Q: What surface does this nanobody cover on its target, an arsenate reductase from unclassified Chloroflexota?

The target sequence is: MQVFGLPDSAATRKAVRFFRDRRIPLHVVDLRVRPIAPAELRRFAERLGARALLDEGGRAYRDAGLAWLRLDEAELIERLLAEPRLLRLPLVHRANRVTVGADEAGWRSLLAEPR

The starting nanobody is: QVQLVESGGGLVQPGGSLRLSCAASGFTFSDSVMTWVRQAPGKGPEWIAVIYVGGATSRTDSTKGRFTISRDNAKNTLYLQMTSLKPEDTALYYCAKYSLMTGKLEYRGPGTQVTVSS

A: The site is mostly helical, taking in target Pro38, Arg42, the stretch from Ala45 to Arg51, and Glu73, Ala74 and Ile77. Numbering runs sequentially along each chain, with no antibody scheme. All structures and outcomes here are computed predictions, not measurements.

Q: I'm curious whether G55Y leaves the target bound more firmly than the starting nanobody does.

A: Yes, more firmly, as predicted. The start has no reliable placement on the target, whereas this mutant settles with Tyr55, in CDR2, just grazing target Arg47. So light a contact hardly explains the gain. The mutant becomes the parent sequence, the best so far and the base for further mutations.

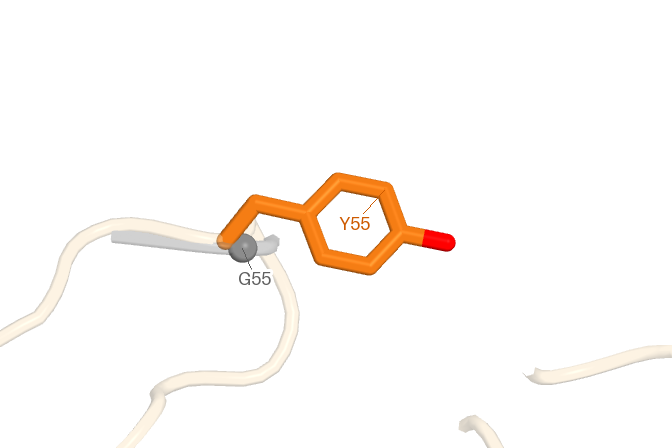
G55Y, with the old residue gray and the new orange; target residues, blue in close-ups, are too distant to be drawn here. These views use one predicted model apiece and draw its polar contacts as dashes; the text counts only contacts that most of the models share.

Q: Is binding better after L100I, or not?

A: Better, yes, in the model. Like leucine, Ile100 in CDR3 rests against target Ala45, Glu46 and Glu73, and binder Tyr98 gains a hydrogen bond to Glu73. Isoleucine branches nearer the backbone, which may seat the loop better on the same patch. L100I is kept.

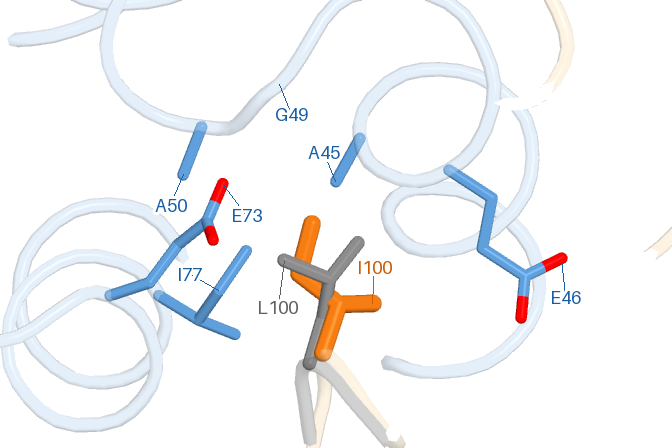
L100I among target Ala45, Glu46, Glu73 and Ile77.

Q: Would Y52M/I100Y help or hurt the interaction with the target?

A: Hurt, and badly: the prediction no longer places the nanobody with confidence. In the parent sequence, Tyr52 lies against target Leu48, Gly49 and Glu73 and hydrogen-bonds to that glutamate. Methionine lacks its ring and hydroxyl, while tyrosine may crowd the space Ile100 fills. Either could be responsible, and neither is kept.

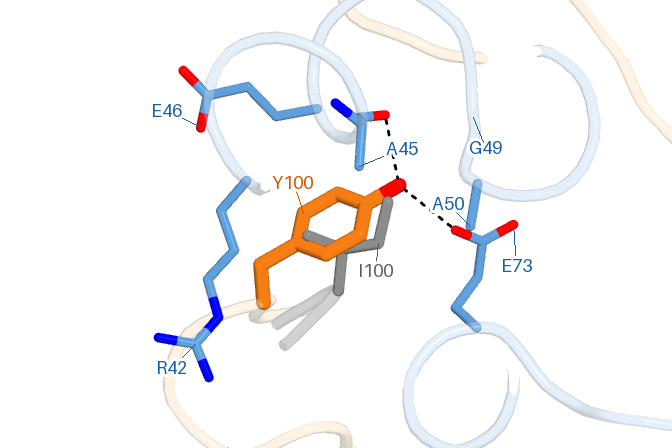
I100Y with target Arg42, Ala45, Glu46 and Glu73.

Q: Should the G54H mutant be considered a downgrade from the parent sequence?

A: No, it is predicted to be essentially a lateral move. His54 keeps glycine's backbone hydrogen bond to target Arg47 and adds packing against Arg47 and Leu48. Binder Asp31 also gains a salt bridge to Arg47, and binder Tyr55 reaches Leu48. Why these additions bring no benefit is unclear, and Gly54 stays.

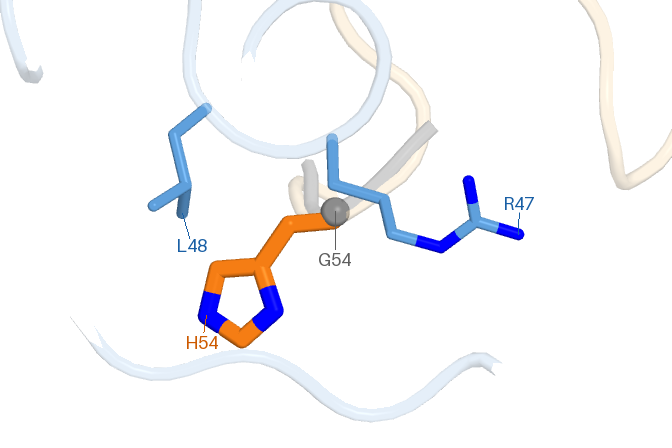
G54H beside target Arg47 and Leu48.

Q: In the computational model, does S58R/S99N tighten or loosen the complex?

A: It tightens the modelled complex. Neither serine touches the target consistently, nor does Asn99, but Arg58 lies against target Arg51. Arginines can stack their flat guanidinium groups despite their like charges, which may be happening here. Binder Tyr98 loses its hydrogen bond to target Glu73. The credit cannot be divided, and both mutations join the parent sequence.

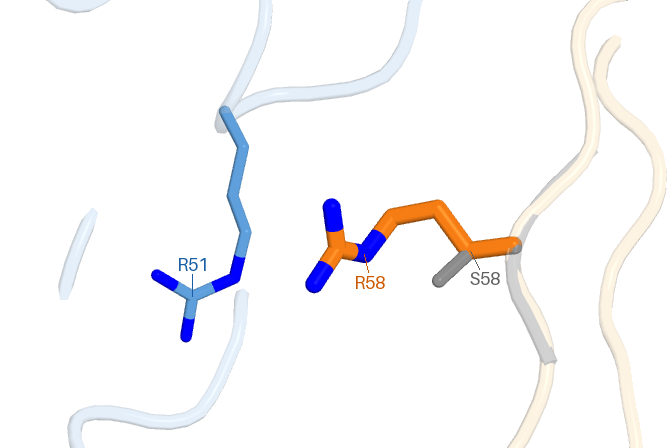
S58R beside target Arg51.

Q: Does R58D leave the target bound more firmly than the parent sequence does?

A: No, less firmly, by the prediction. Aspartate looks a natural partner for target Arg51, but it makes no lasting contact, and binder Ile100 also loses its packing against target Ile77. Reach seems to matter more here than opposite charge, so Arg58 stays.

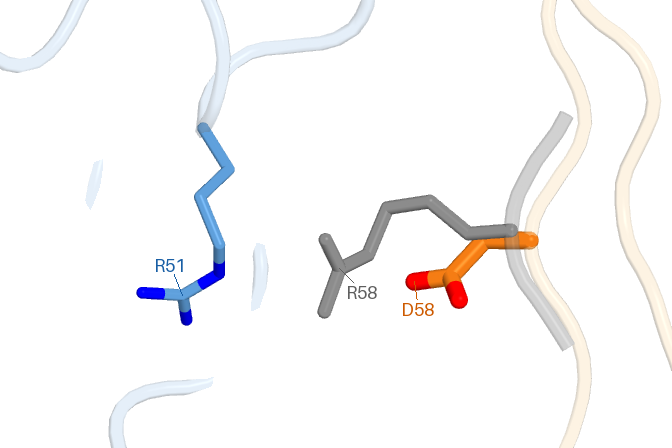
R58D with target Arg51.

Q: Is binding better after Y52I/Y98N, or not?

A: It is predicted to be far worse, with no dependable binding pose. Isoleucine cannot reproduce Tyr52's hydrogen bond to target Glu73 and may fit less well over Leu48 and Gly49. Binder Tyr98 only brushes Glu73, so position 52 is the likelier cause, though the pair cannot prove it. Both mutations are dropped.

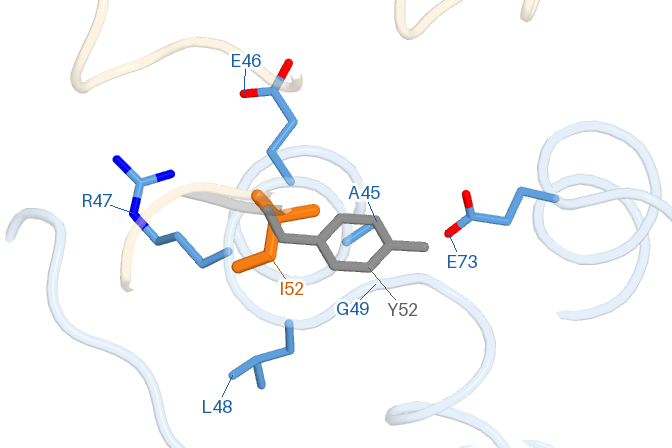
Y52I laid onto the parent's pose, with target Leu48, Gly49 and Glu73.

Q: Would M101N/T102S help or hurt the interaction?

A: Hurt severely, according to the model, which finds no settled complex. Binder Met101 nestles against target Pro38, Arg42 and Ile77, while Thr102 only skims target Ala74. Short, polar asparagine probably replaces methionine's nonpolar surface poorly, although T102S may contribute. The parent sequence stands.

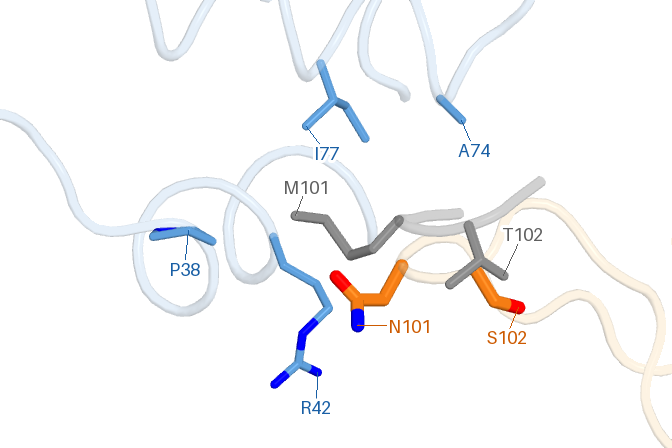
M101N/T102S with target Pro38, Arg42, Ala74 and Ile77.

Q: Should Y52D/G103L count as a downgrade?

A: Yes, a large predicted downgrade that leaves the placement uncertain. Asp52 removes the ring covering target Leu48 and Gly49 and would bring a negative charge near Glu73. Binder Gly103 is in marginal contact with target Ala74, so leucine there might crowd the target or strain the loop. The effects cannot be separated, and neither mutation is retained.

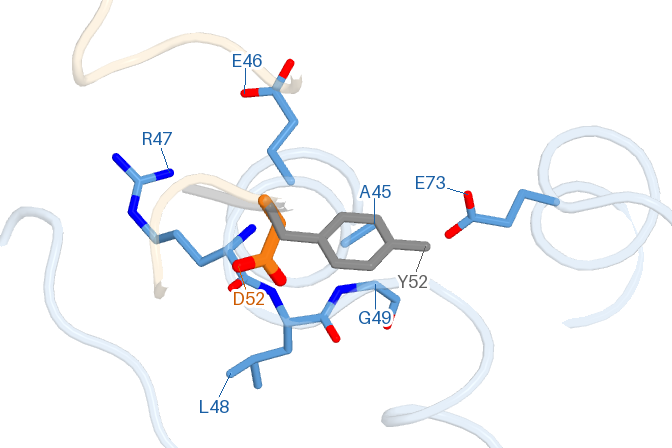
Y52D laid onto the parent's pose, near target Leu48, Gly49 and Glu73.

Q: In the model, does G54A/I100R tighten or loosen the complex?

A: It loosens it greatly, and no convincing pose is predicted. Gly54 bonds to target Arg47 through its backbone, as histidine also does there, so alanine seems the milder change. Arg100 puts a long, charged chain where isoleucine fits against target Ala45, Glu46, Glu73 and Ile77. That spot may favor compact packing despite its glutamates. The pair is set aside.

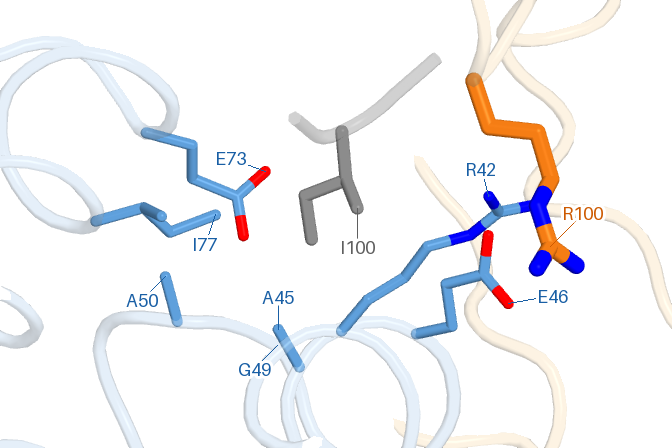
I100R laid onto the parent's pose, among target Ala45, Glu46, Glu73 and Ile77.

Q: I'm curious whether V53E/I100Y holds the target more firmly than the parent sequence does.

A: No, far less firmly in the prediction, which gives no clear pose. Binder Val53 makes a backbone hydrogen bond with target Glu46 and leans on Glu46 and Arg47. A glutamate there could be repelled by Glu46, and tyrosine again replaces the compact Ile100. This mutant cannot show whether V53E is harmful alone, and it is discarded.

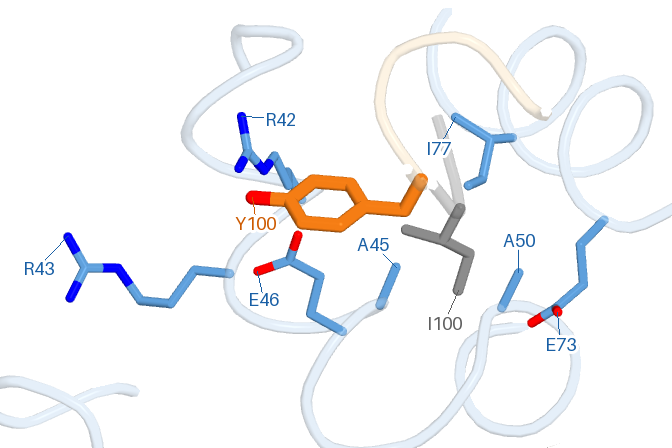
I100Y laid onto the parent's pose, with target Ala45, Glu46, Glu73 and Ile77.

Q: Is binding better after G54L/Y98K, or not?

A: Better, yes, as computed. Leu54 preserves the backbone hydrogen bond to target Arg47 and adds packing against Arg47 and Leu48. Lys98 turns tyrosine's glancing contact with target Glu73 into a salt bridge. Histidine at 54 makes similar contacts without a gain, which hints that the lysine matters, but neither mutation is tested alone. Both enter the parent sequence.

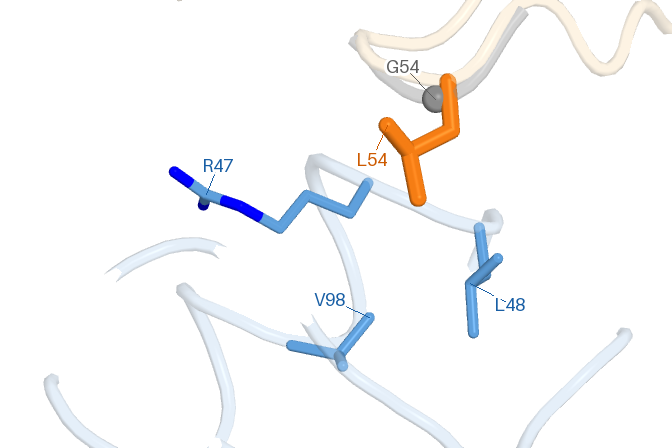
G54L with target Arg47, Leu48 and Val98.

Q: Would M101Y help or hurt the interaction?

A: Hurt, by a wide predicted margin. Tyr101 still meets target Arg42 and Ile77 but loses methionine's contact with Pro38, and binder Lys98 loses its salt bridge to target Glu73. New packing of binder Ala56 against target Leu48 and a backbone hydrogen bond from binder Ile100 to target Ala74 do not compensate. The rigid ring may shift the loop, and Met101 stays.

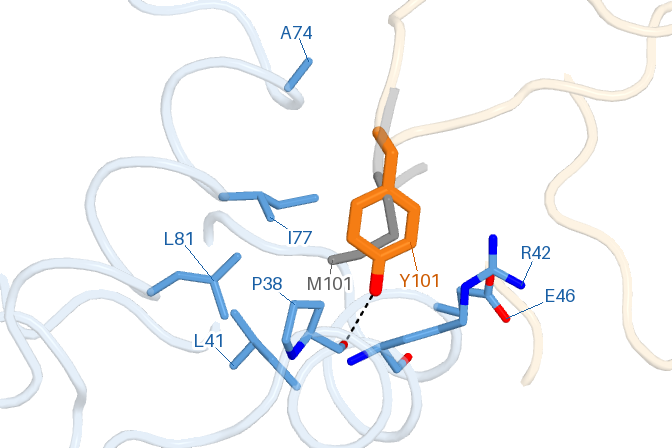
M101Y among target Pro38, Arg42, Ala74 and Ile77.

Q: Should I100Y by itself be considered a downgrade?

A: Yes, a steep one, with no trustworthy complex predicted. Tyrosine is probably too bulky for isoleucine's place among target Ala45, Glu46, Glu73 and Ile77. That could account for the earlier mutants containing I100Y, without clearing their other mutations. Ile100 remains.

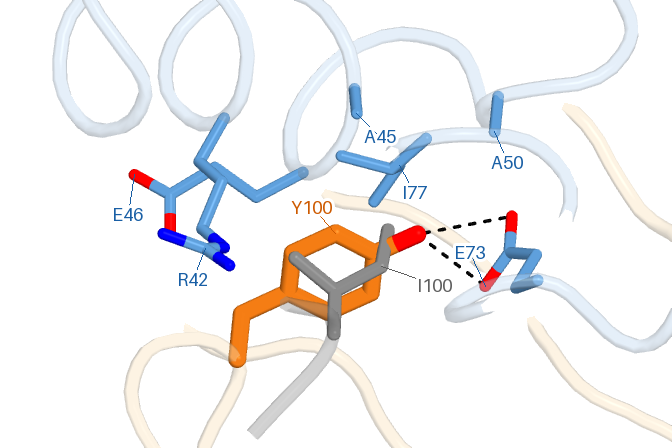
I100Y beside target Ala45, Glu46, Glu73 and Ile77.

Q: Does M101D tighten or loosen the modelled complex?

A: It loosens it sharply, and the predicted pose becomes unreliable. Aspartate could in principle pair with target Arg42, but it lacks the long nonpolar chain that methionine lays against Pro38, Arg42 and Ile77. Packing appears to outweigh charge here, and the parent sequence is unchanged.

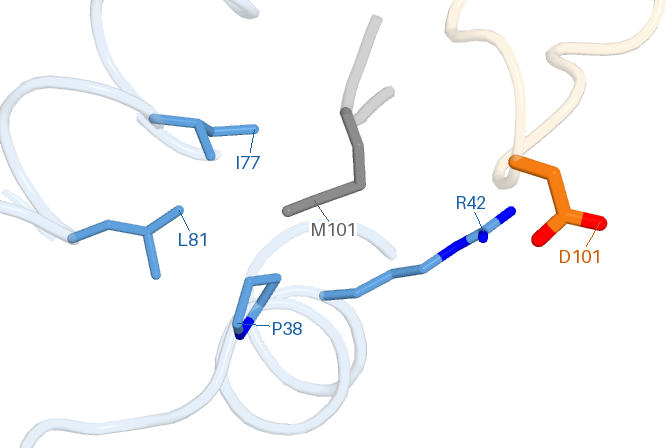
M101D laid onto the parent's pose, with target Pro38, Arg42, Ile77 and Leu81.

Q: Does I100K/M101F leave the target bound more firmly?

A: No, much less firmly in the model, which cannot settle on a pose. Lysine brings charge into isoleucine's seat between target Ala45, Glu46, Glu73 and Ile77. Phenylalanine is nonpolar but may be too rigid to follow target Pro38, Arg42 and Ile77 as methionine does. Either or both could be the cause, and neither is kept.

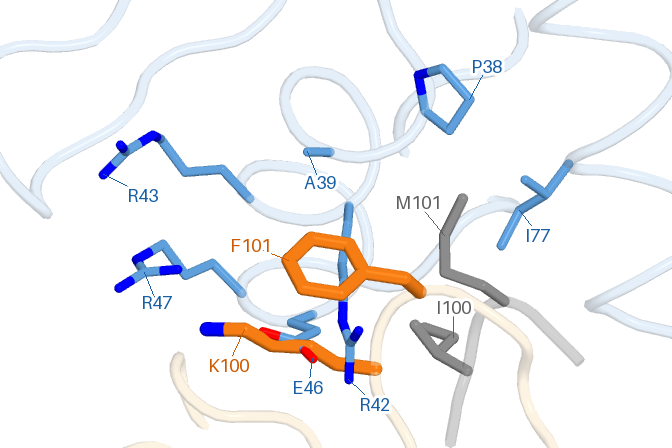
I100K/M101F with target Pro38, Arg42, Glu46 and Ile77.

Q: Which sequence ranks highest overall?

A: The G54L/G55Y/S58R/Y98K/S99N/L100I mutant, which has a confidently predicted interface and ranks far above the start.

Its sequence is: QVQLVESGGGLVQPGGSLRLSCAASGFTFSDSVMTWVRQAPGKGPEWIAVIYVLYATRRTDSTKGRFTISRDNAKNTLYLQMTSLKPEDTALYYCAKKNIMTGKLEYRGPGTQVTVSS

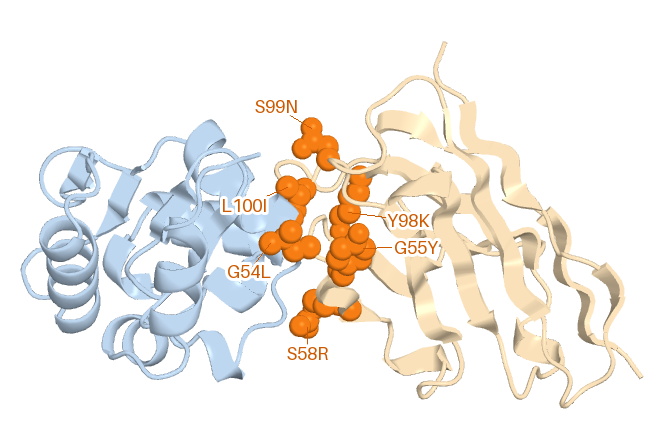
The whole final complex, with the target pale blue, the binder pale orange and side chains that differ from the start as orange spheres.

Q: What does this target want from a binder?

A: In CDR3, the predictions favor compact, nonpolar Ile100 against target Ala45, Glu46, Glu73 and Ile77, and flexible Met101 against target Pro38, Arg42 and Ile77. Lys98, favored together with Leu54, offers a positive charge to target Glu73.

In CDR2, the favored design uses Tyr52 to cover target Leu48 and Gly49 and hydrogen-bond to Glu73. Val53 and Leu54 add nonpolar packing and pair their backbones with target Glu46 and Arg47, and long Arg58 reaches target Arg51. Tyr55 is favored too, though its contacts do not say why. From CDR1, Asp31 forms a salt bridge with target Arg47, and Val33 rests on target Glu46.

The predictions argue against tyrosine at binder positions 100 and 101 and aspartate at 58 and 101. Replacing Tyr52 or putting a positive charge at 100 also looks unfavorable, though only paired mutations support that. On this charged surface, an opposite charge appears to be no substitute for a side chain that fits.